Biochemist: Which surface of the target does this nanobody cover? The target is a DUF6471 domain-containing protein from Betaproteobacteria, possibly just one domain of it.

Target: MSETPLERATSPVEPYGSWEEAAKELIVEEMARQLLSYKELSKRLERLGIDESPDQINRKVNRKRFSSAFLLACLAAMDVKSVRIK

Starting nanobody: QVQLQESGGGSVQAGGSLKLSCAASGRDASDINMGWFRQAPGQDREFVATIMWDGKTVYADSVKGRFTISRDNAKNTGYLQMNSLKPEDTAVYYCAARPVDSDSLSYDGGYWGQGTQVTVSS

Predicted complex (target, then binder):
Amino acid sequence: MSETPLERATSPVEPYGSWEEAAKELIVEEMARQLLSYKELSKRLERLGIDESPDQINRKVNRKRFSSAFLLACLAAMDVKSVRIK
Amino acid sequence: QVQLQESGGGSVQAGGSLKLSCAASGRDASDINMGWFRQAPGQDREFVATIMWDGKTVYADSVKGRFTISRDNAKNTGYLQMNSLKPEDTAVYYCAARPVDSDSLSYDGGYWGQGTQVTVSS
């Protein structure tokens, strides 16, 4: 039985890498549009019942591997009604 | 409290350049996020560019590659260099600032200048 090597398209090493960067940018760019600091975002999240310190928010955003719930809460805290996925 | 005074507006033909200045007082520029916004007649105020306290810059897509925001902390002044101007850049340009230690939940934590007119004719 001969084994002919199958040529497979290589999978991306990090298939979500560019999407993780895009998710971070949704938060950071909206903060920039409103001139917000992490301290102010922390206070807004507190109003939604979410206890995230400025340092915790900063670490999560910079690691880029935060939950979708965290992303949605941050956007809601900044009064974002919709985002475009493009 | 932060007070902001814009300058450098004026009229220019398409393709030209202008440099806007925003002099801040009341707080050091290193303790504030500074941004530029613009409003054309009959339109909502739109974001143009921000320079954050740590030097990170963010631009609206419509101005990327043409506009450059910068800051001189010694002069407590922010700048917006506007190159390759187009008629659609015509607007009143507002400087805005928000202290990084603000914990306000409203726009009262932000400060605005009175605006400077930029007119770009074809």

Structural biologist: It covers two helical stretches and the loop between them. The first helix presents E29, A32 and R33, the loop L35, L36 and S37, and the second helix charged residues such as E40, R44 and R47. Numbering is sequential along each chain and follows no antibody scheme. All structures and outcomes here are computed, with no experiment behind them.

Biochemist: Each design is compared with its parent, the best so far. What does the binder mutation S102->F do?

Structural biologist: Predicted affinity increases, and this becomes the parent. In CDR3, serine hydrogen-bonds to target E40. Phenylalanine rests against E40 and bonds to target S37 through its backbone. Binder D103 gains a salt bridge to target K39 and binder S104 a backbone bond to E40, though binder N33 loses target L35. The benefit may come from resettling the loop.

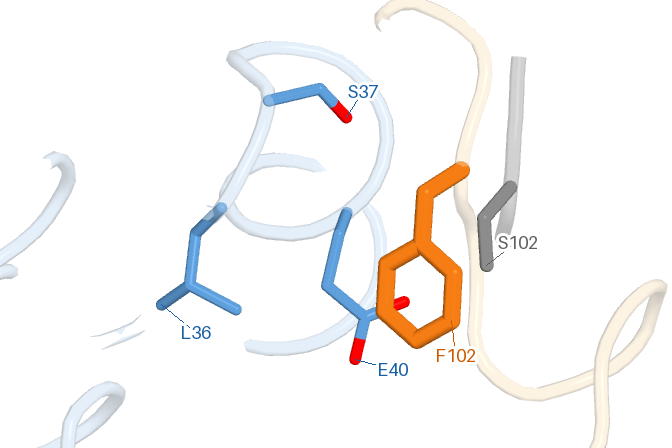
Binder S102->F near target L36, S37 and E40, with the old side chain gray, the new one orange and target residues blue. The close-ups each come from a single predicted structure, whose polar contacts are dashed; a bond that most other predictions lack is treated as absent in the text.

Biochemist: What about D103->S with L105->P?

Structural biologist: The modelled interaction gets much weaker, and no reliable pose emerges. Serine cannot keep the salt bridge to target K39, while proline replaces a leucine lying against target K43 and may distort CDR3. Either could be responsible.

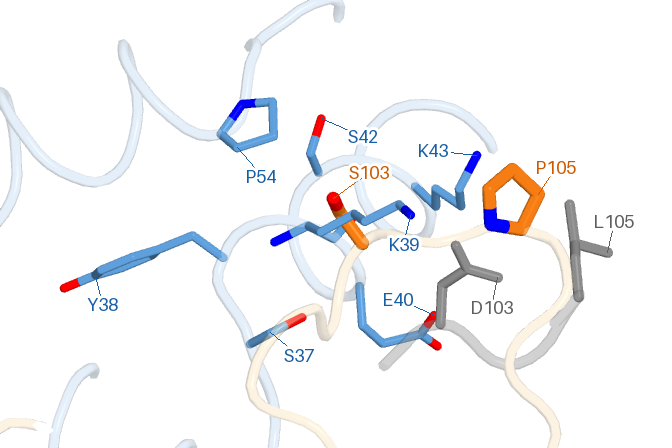
D103->S and L105->P overlaid on the parent's pose, near target K39, E40 and K43.

Biochemist: And R98->F with F102->S?

Structural biologist: The predicted effect is strongly negative, leaving the binder's placement uncertain. In the parent, R98 of CDR3 bonds to the backbone of target Q34 and leans on L35. Phenylalanine cannot donate that bond, and the other mutation undoes the earlier gain.

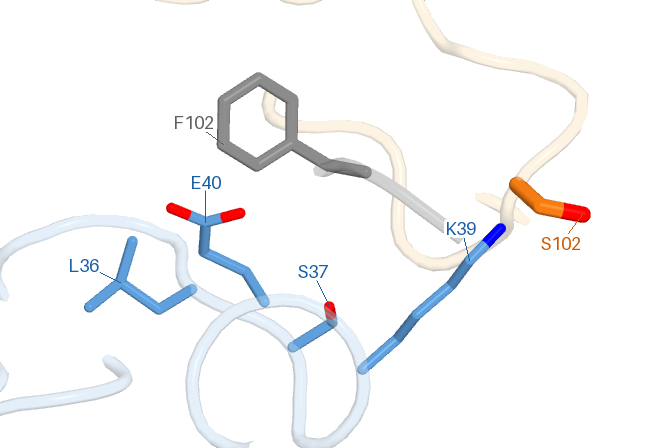
F102->S overlaid on the parent's pose, near target L36, S37, K39 and E40.

Biochemist: How do V100->A and D103->I fare?

Structural biologist: They are predicted to be helpful, and both carry forward. Valine only grazes target S37, whereas alanine bonds to it through the backbone, as F102 stops doing. Isoleucine gives up the salt bridge but still lies against target K39, and removes a negative charge near target E40. Binder N33 regains target L35 and bonds to S37. A closer fit and less repulsion are both plausible.

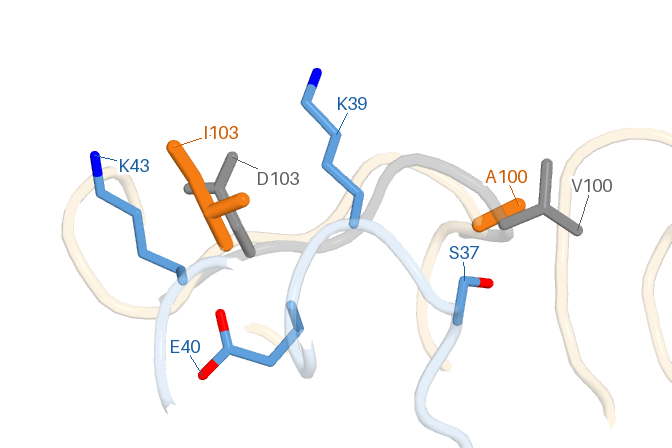
V100->A and D103->I near target S37, K39, E40 and K43.

Biochemist: What happens with N33->V and S104->G?

Structural biologist: Predicted affinity decreases sharply, with no dependable pose. N33, in CDR1, bonds to target S37 and the backbone of L35, while the S104 hydroxyl bonds to target E40 and R47. Neither replacement has a polar side chain to do that work.

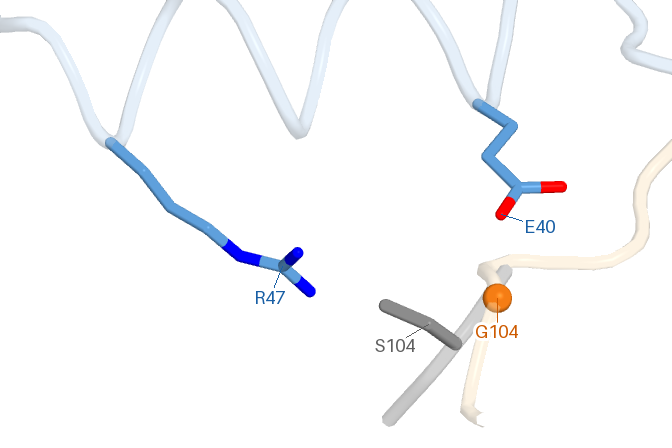
S104->G near target E40 and R47.

Biochemist: And V58->P with F102->K?

Structural biologist: That pair is predicted to be very harmful, and the complex is poorly defined. V58, in CDR2, sits against target E29 and A32, and F102 against target L36 and E40. Proline may disturb the strand, and any attraction between lysine and E40 is not enough to rescue the design.

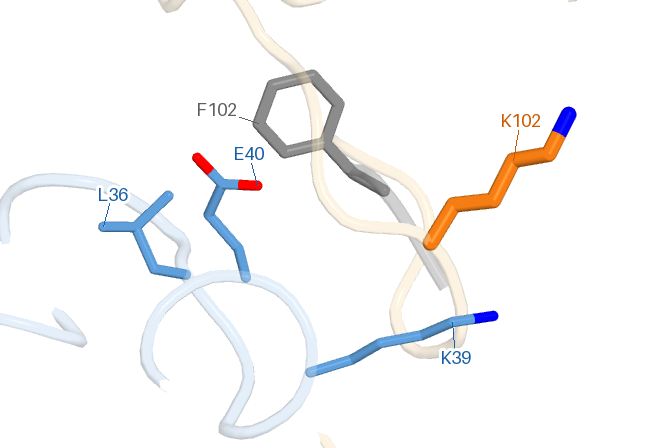
F102->K overlaid on the parent's pose, near target L36, K39 and E40.

Biochemist: What does F102->S do together with Y107->P?

Structural biologist: The modelled interaction weakens greatly, without a trustworthy pose. The ring covering target L36 and E40 is gone. Y107, in CDR3, has no consistent target contact, so proline would presumably act through loop shape.

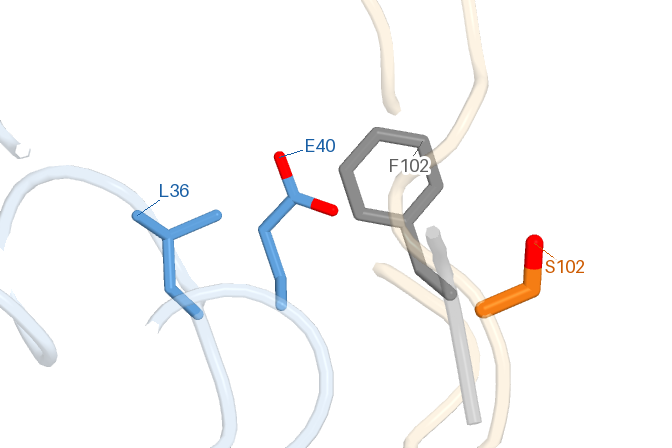
F102->S from this pair, overlaid on the parent's pose near target L36 and E40.

Biochemist: And F102->S alone?

Structural biologist: The predicted effect is again strongly negative, with no settled pose. This parent appears to depend on the ring against target L36 and E40, so the previous loss need not involve the proline.

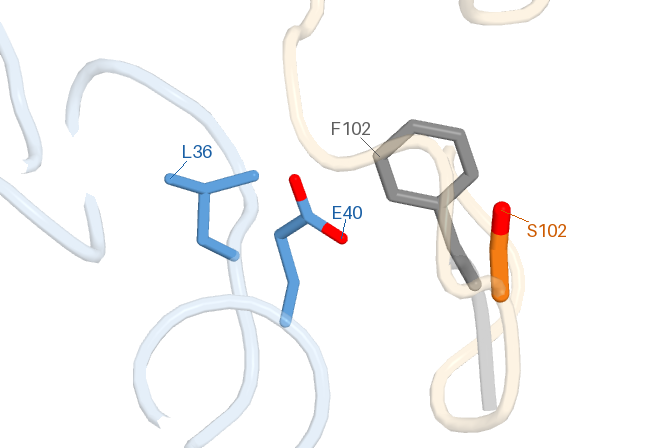
F102->S alone, overlaid on the parent's pose near target L36 and E40.

Biochemist: How about V58->I with L105->F?

Structural biologist: Predicted affinity decreases steeply, and the binder finds no clear position. Both side chains grow, one against target E29 and A32, the other where leucine just brushes target K43 and R47. Crowding is possible, but the contacts don't establish it.

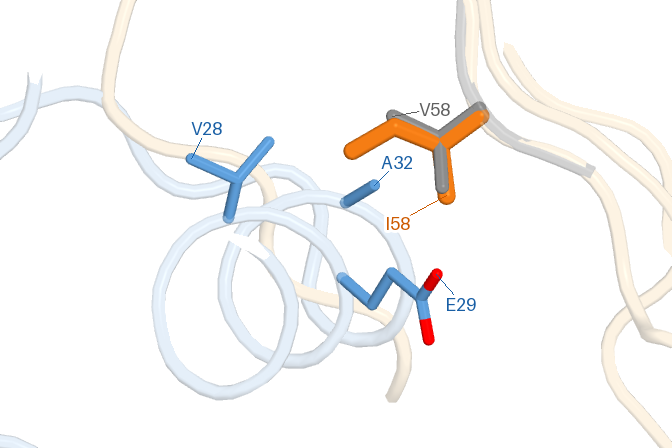
V58->I overlaid on the parent's pose, near target V28, E29 and A32.

Biochemist: What comes of T50->I with R98->W?

Structural biologist: They are predicted to be very harmful, yielding no credible pose. T50, in CDR2, bonds to the backbone of target A32 and nestles against A32 and L35. Isoleucine lacks its hydroxyl, and rigid tryptophan may not reproduce arginine's reach to the target Q34 backbone.

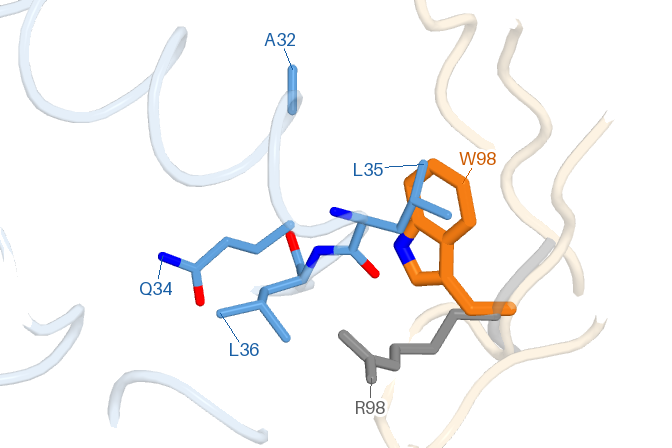
R98->W overlaid on the parent's pose, near target A32, Q34, L35 and L36.

Biochemist: And R98->L with S104->V?

Structural biologist: The modelled interaction gets far weaker, and the pose is unresolved. Leucine might still cover target L35 and L36, but these nonpolar side chains cannot bond to target Q34, E40 or R47 as the originals do.

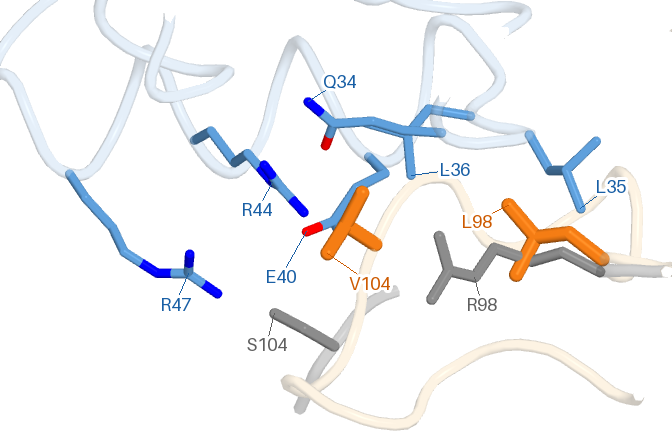
R98->L and S104->V overlaid on the parent's pose, near target Q34, L35, L36, E40, R44 and R47.

Biochemist: What does the binder's M34->L do?

Structural biologist: Its predicted effect is strongly negative, with no reliable placement. This CDR1 methionine hardly reaches target L35, so contacts don't explain the result. It may support the binding loops from within the fold.

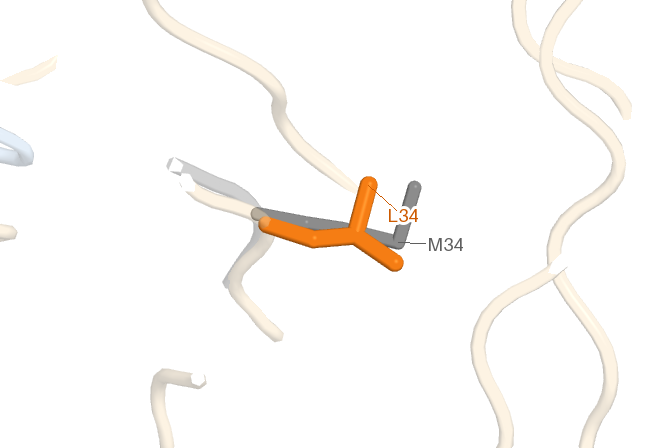
Binder M34->L overlaid on the parent's pose, with no target residue close enough to draw.

Biochemist: What about F102->S with G110->N?

Structural biologist: Predicted affinity increases, giving a new parent. Serine trades the ring's packing for a hydrogen bond to target E40. Binder R98 exchanges its bond to target Q34 for a salt bridge with E40, and binder L105 settles against target R44 and R47, though some other contacts lapse. Since F102->S alone is harmful in predictions on the same parent, G110->N makes the difference. Asparagine only skims target Q34 and L35, where glycine had no steady contact, so it may work by shaping CDR3.

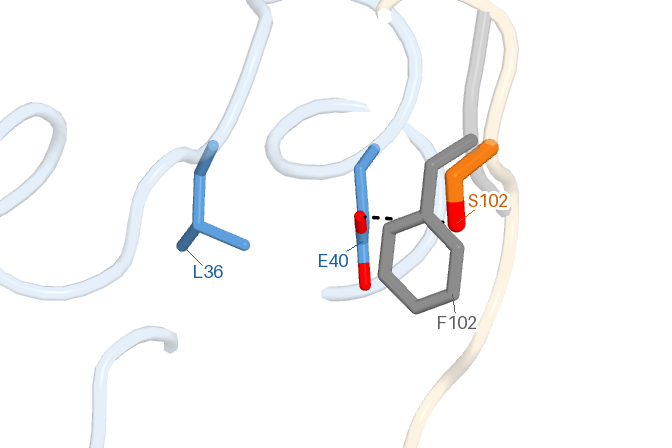
F102->S near target L36 and E40.

Biochemist: And W53->Y with Y107->P?

Structural biologist: The modelled interaction gets stronger, and both are kept. In CDR2, tyrosine touches target S37 more lightly than tryptophan does, while position 107 remains at the fringe of target R44. Binder K56 regains contact with target V28. These small shifts explain little, although proline might stiffen CDR3 usefully.

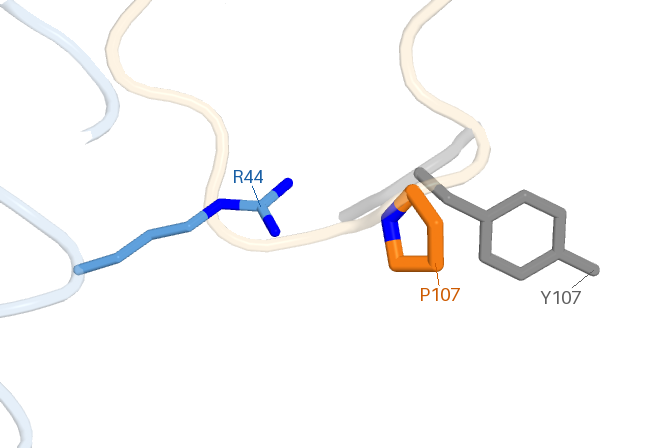
Y107->P near target R44.

Biochemist: How does D101->W fare?

Structural biologist: It is predicted to be harmful. Both side chains at this CDR3 position only graze target K39, so the ring adds no real packing. Aspartate may offer a loose attraction to the lysine, or simply suit an exposed position better.

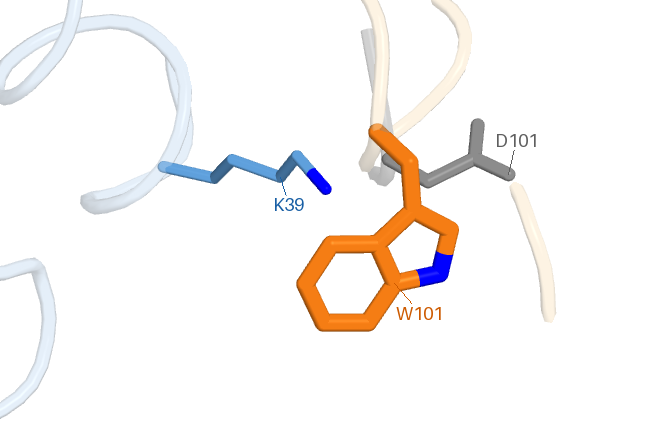
D101->W near target K39.

Biochemist: What happens with T50->R and Y53->L?

Structural biologist: Predicted affinity decreases greatly, and no convincing pose remains. Arginine is probably too long for threonine's place against target A32 and L35. Y53 has only a glancing contact with target S37, but its replacement could contribute too.

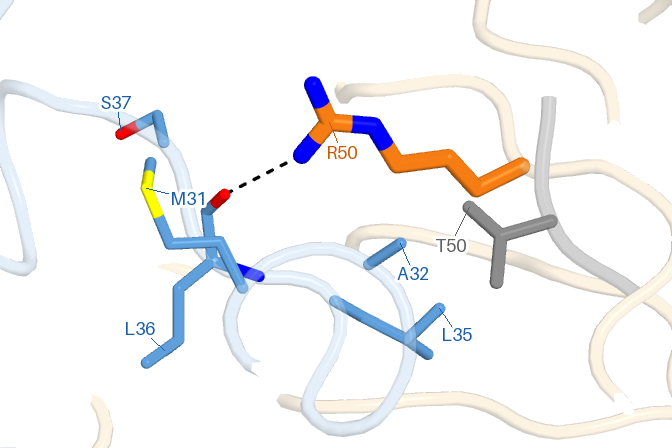
T50->R overlaid on the parent's pose, near target M31, A32, L35, L36 and S37.

Biochemist: And A100->V with I103->D?

Structural biologist: The predicted effect is negative. Valine keeps the backbone bond to target S37, and aspartate swaps packing on target K39 and K43 for a salt bridge to K43. However, binder N33 loses its bond to S37, S102 its bond to target E40, and L105 its contact with target R44. The salt bridge apparently cannot repay that loosening.

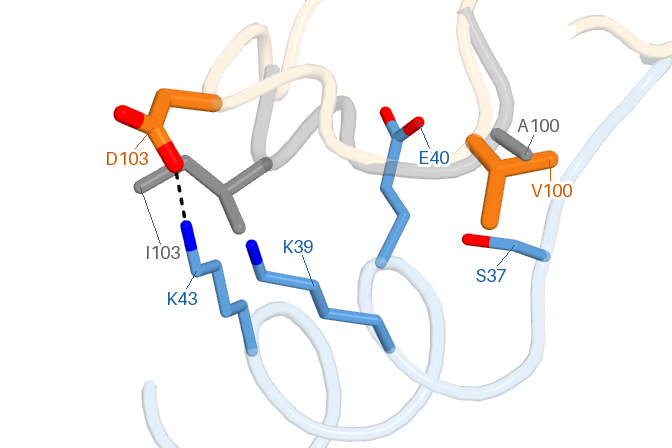
A100->V and I103->D near target S37, K39, E40 and K43.

Biochemist: What about V58->S with S104->R?

Structural biologist: The modelled interaction gets much weaker. Serine abandons valine's packing on target E29 and A32 and scarcely reaches V28. At 104, the backbone bond moves from target E40 to R44, while binder K56 loses target V28 and L105 loses target K43. Both ends of the interface seem to slip, perhaps partly because arginine faces a positively charged helix.

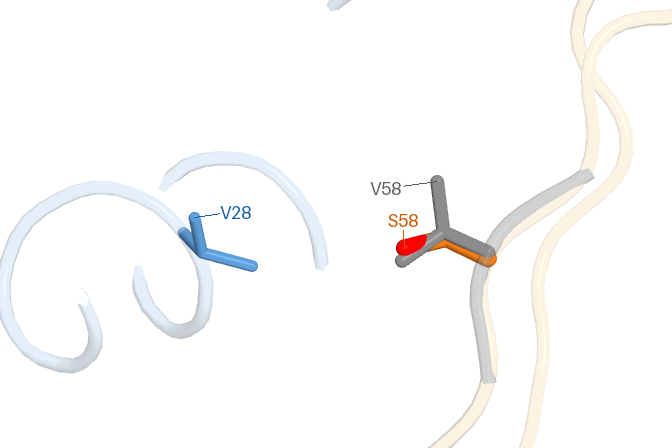
V58->S near target V28, with the parent overlaid on the new pose.

Biochemist: Which design is best overall?

Structural biologist: The one carrying W53->Y, V100->A, D103->I, Y107->P and G110->N, with serine back at 102. Its predicted affinity is far above the start's, and its interface is modelled with confidence.

Final nanobody: QVQLQESGGGSVQAGGSLKLSCAASGRDASDINMGWFRQAPGQDREFVATIMYDGKTVYADSVKGRFTISRDNAKNTGYLQMNSLKPEDTAVYYCAARPADSISLSPDGNYWGQGTQVTVSS

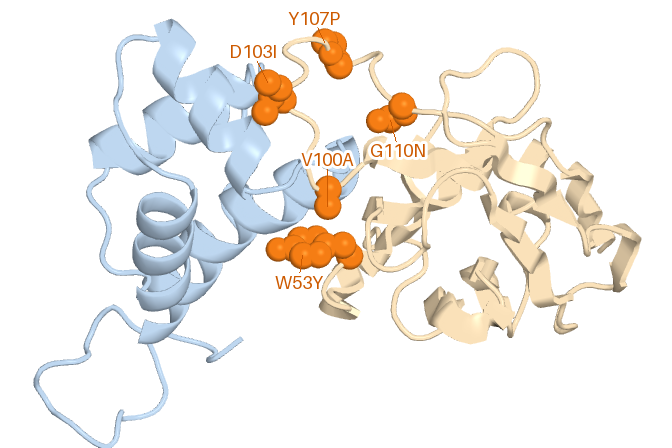
The final complex, with the target pale blue, the binder pale orange and side chains that differ from the start as orange spheres.

Biochemist: So what does this target want from a binder?

Structural biologist: On the first helix, the predictions favor compact T50 and V58 around target A32, flanked by binder F47 on target R33, K56 on target V28 and K64 pairing with target E29. The target's loop suits hydrogen-bond partners: binder N33 for L35 and S37, and the backbone of a small A100 for S37. On the second helix, target E40 takes a salt bridge from binder R98 and hydrogen bonds from S102 and the S104 backbone. Nonpolar I103 and L105 lie along the long side chains of target K39, K43, R44 and R47. Serine at 102 is favored in the company of N110.

The predictions argue against binder M34->L, tryptophan at 101, and valine at 100 combined with aspartate at 103. They also discourage stripping the polar groups from binder positions 33, 50, 98 and 104 or replacing V58, though that evidence comes only from paired mutations.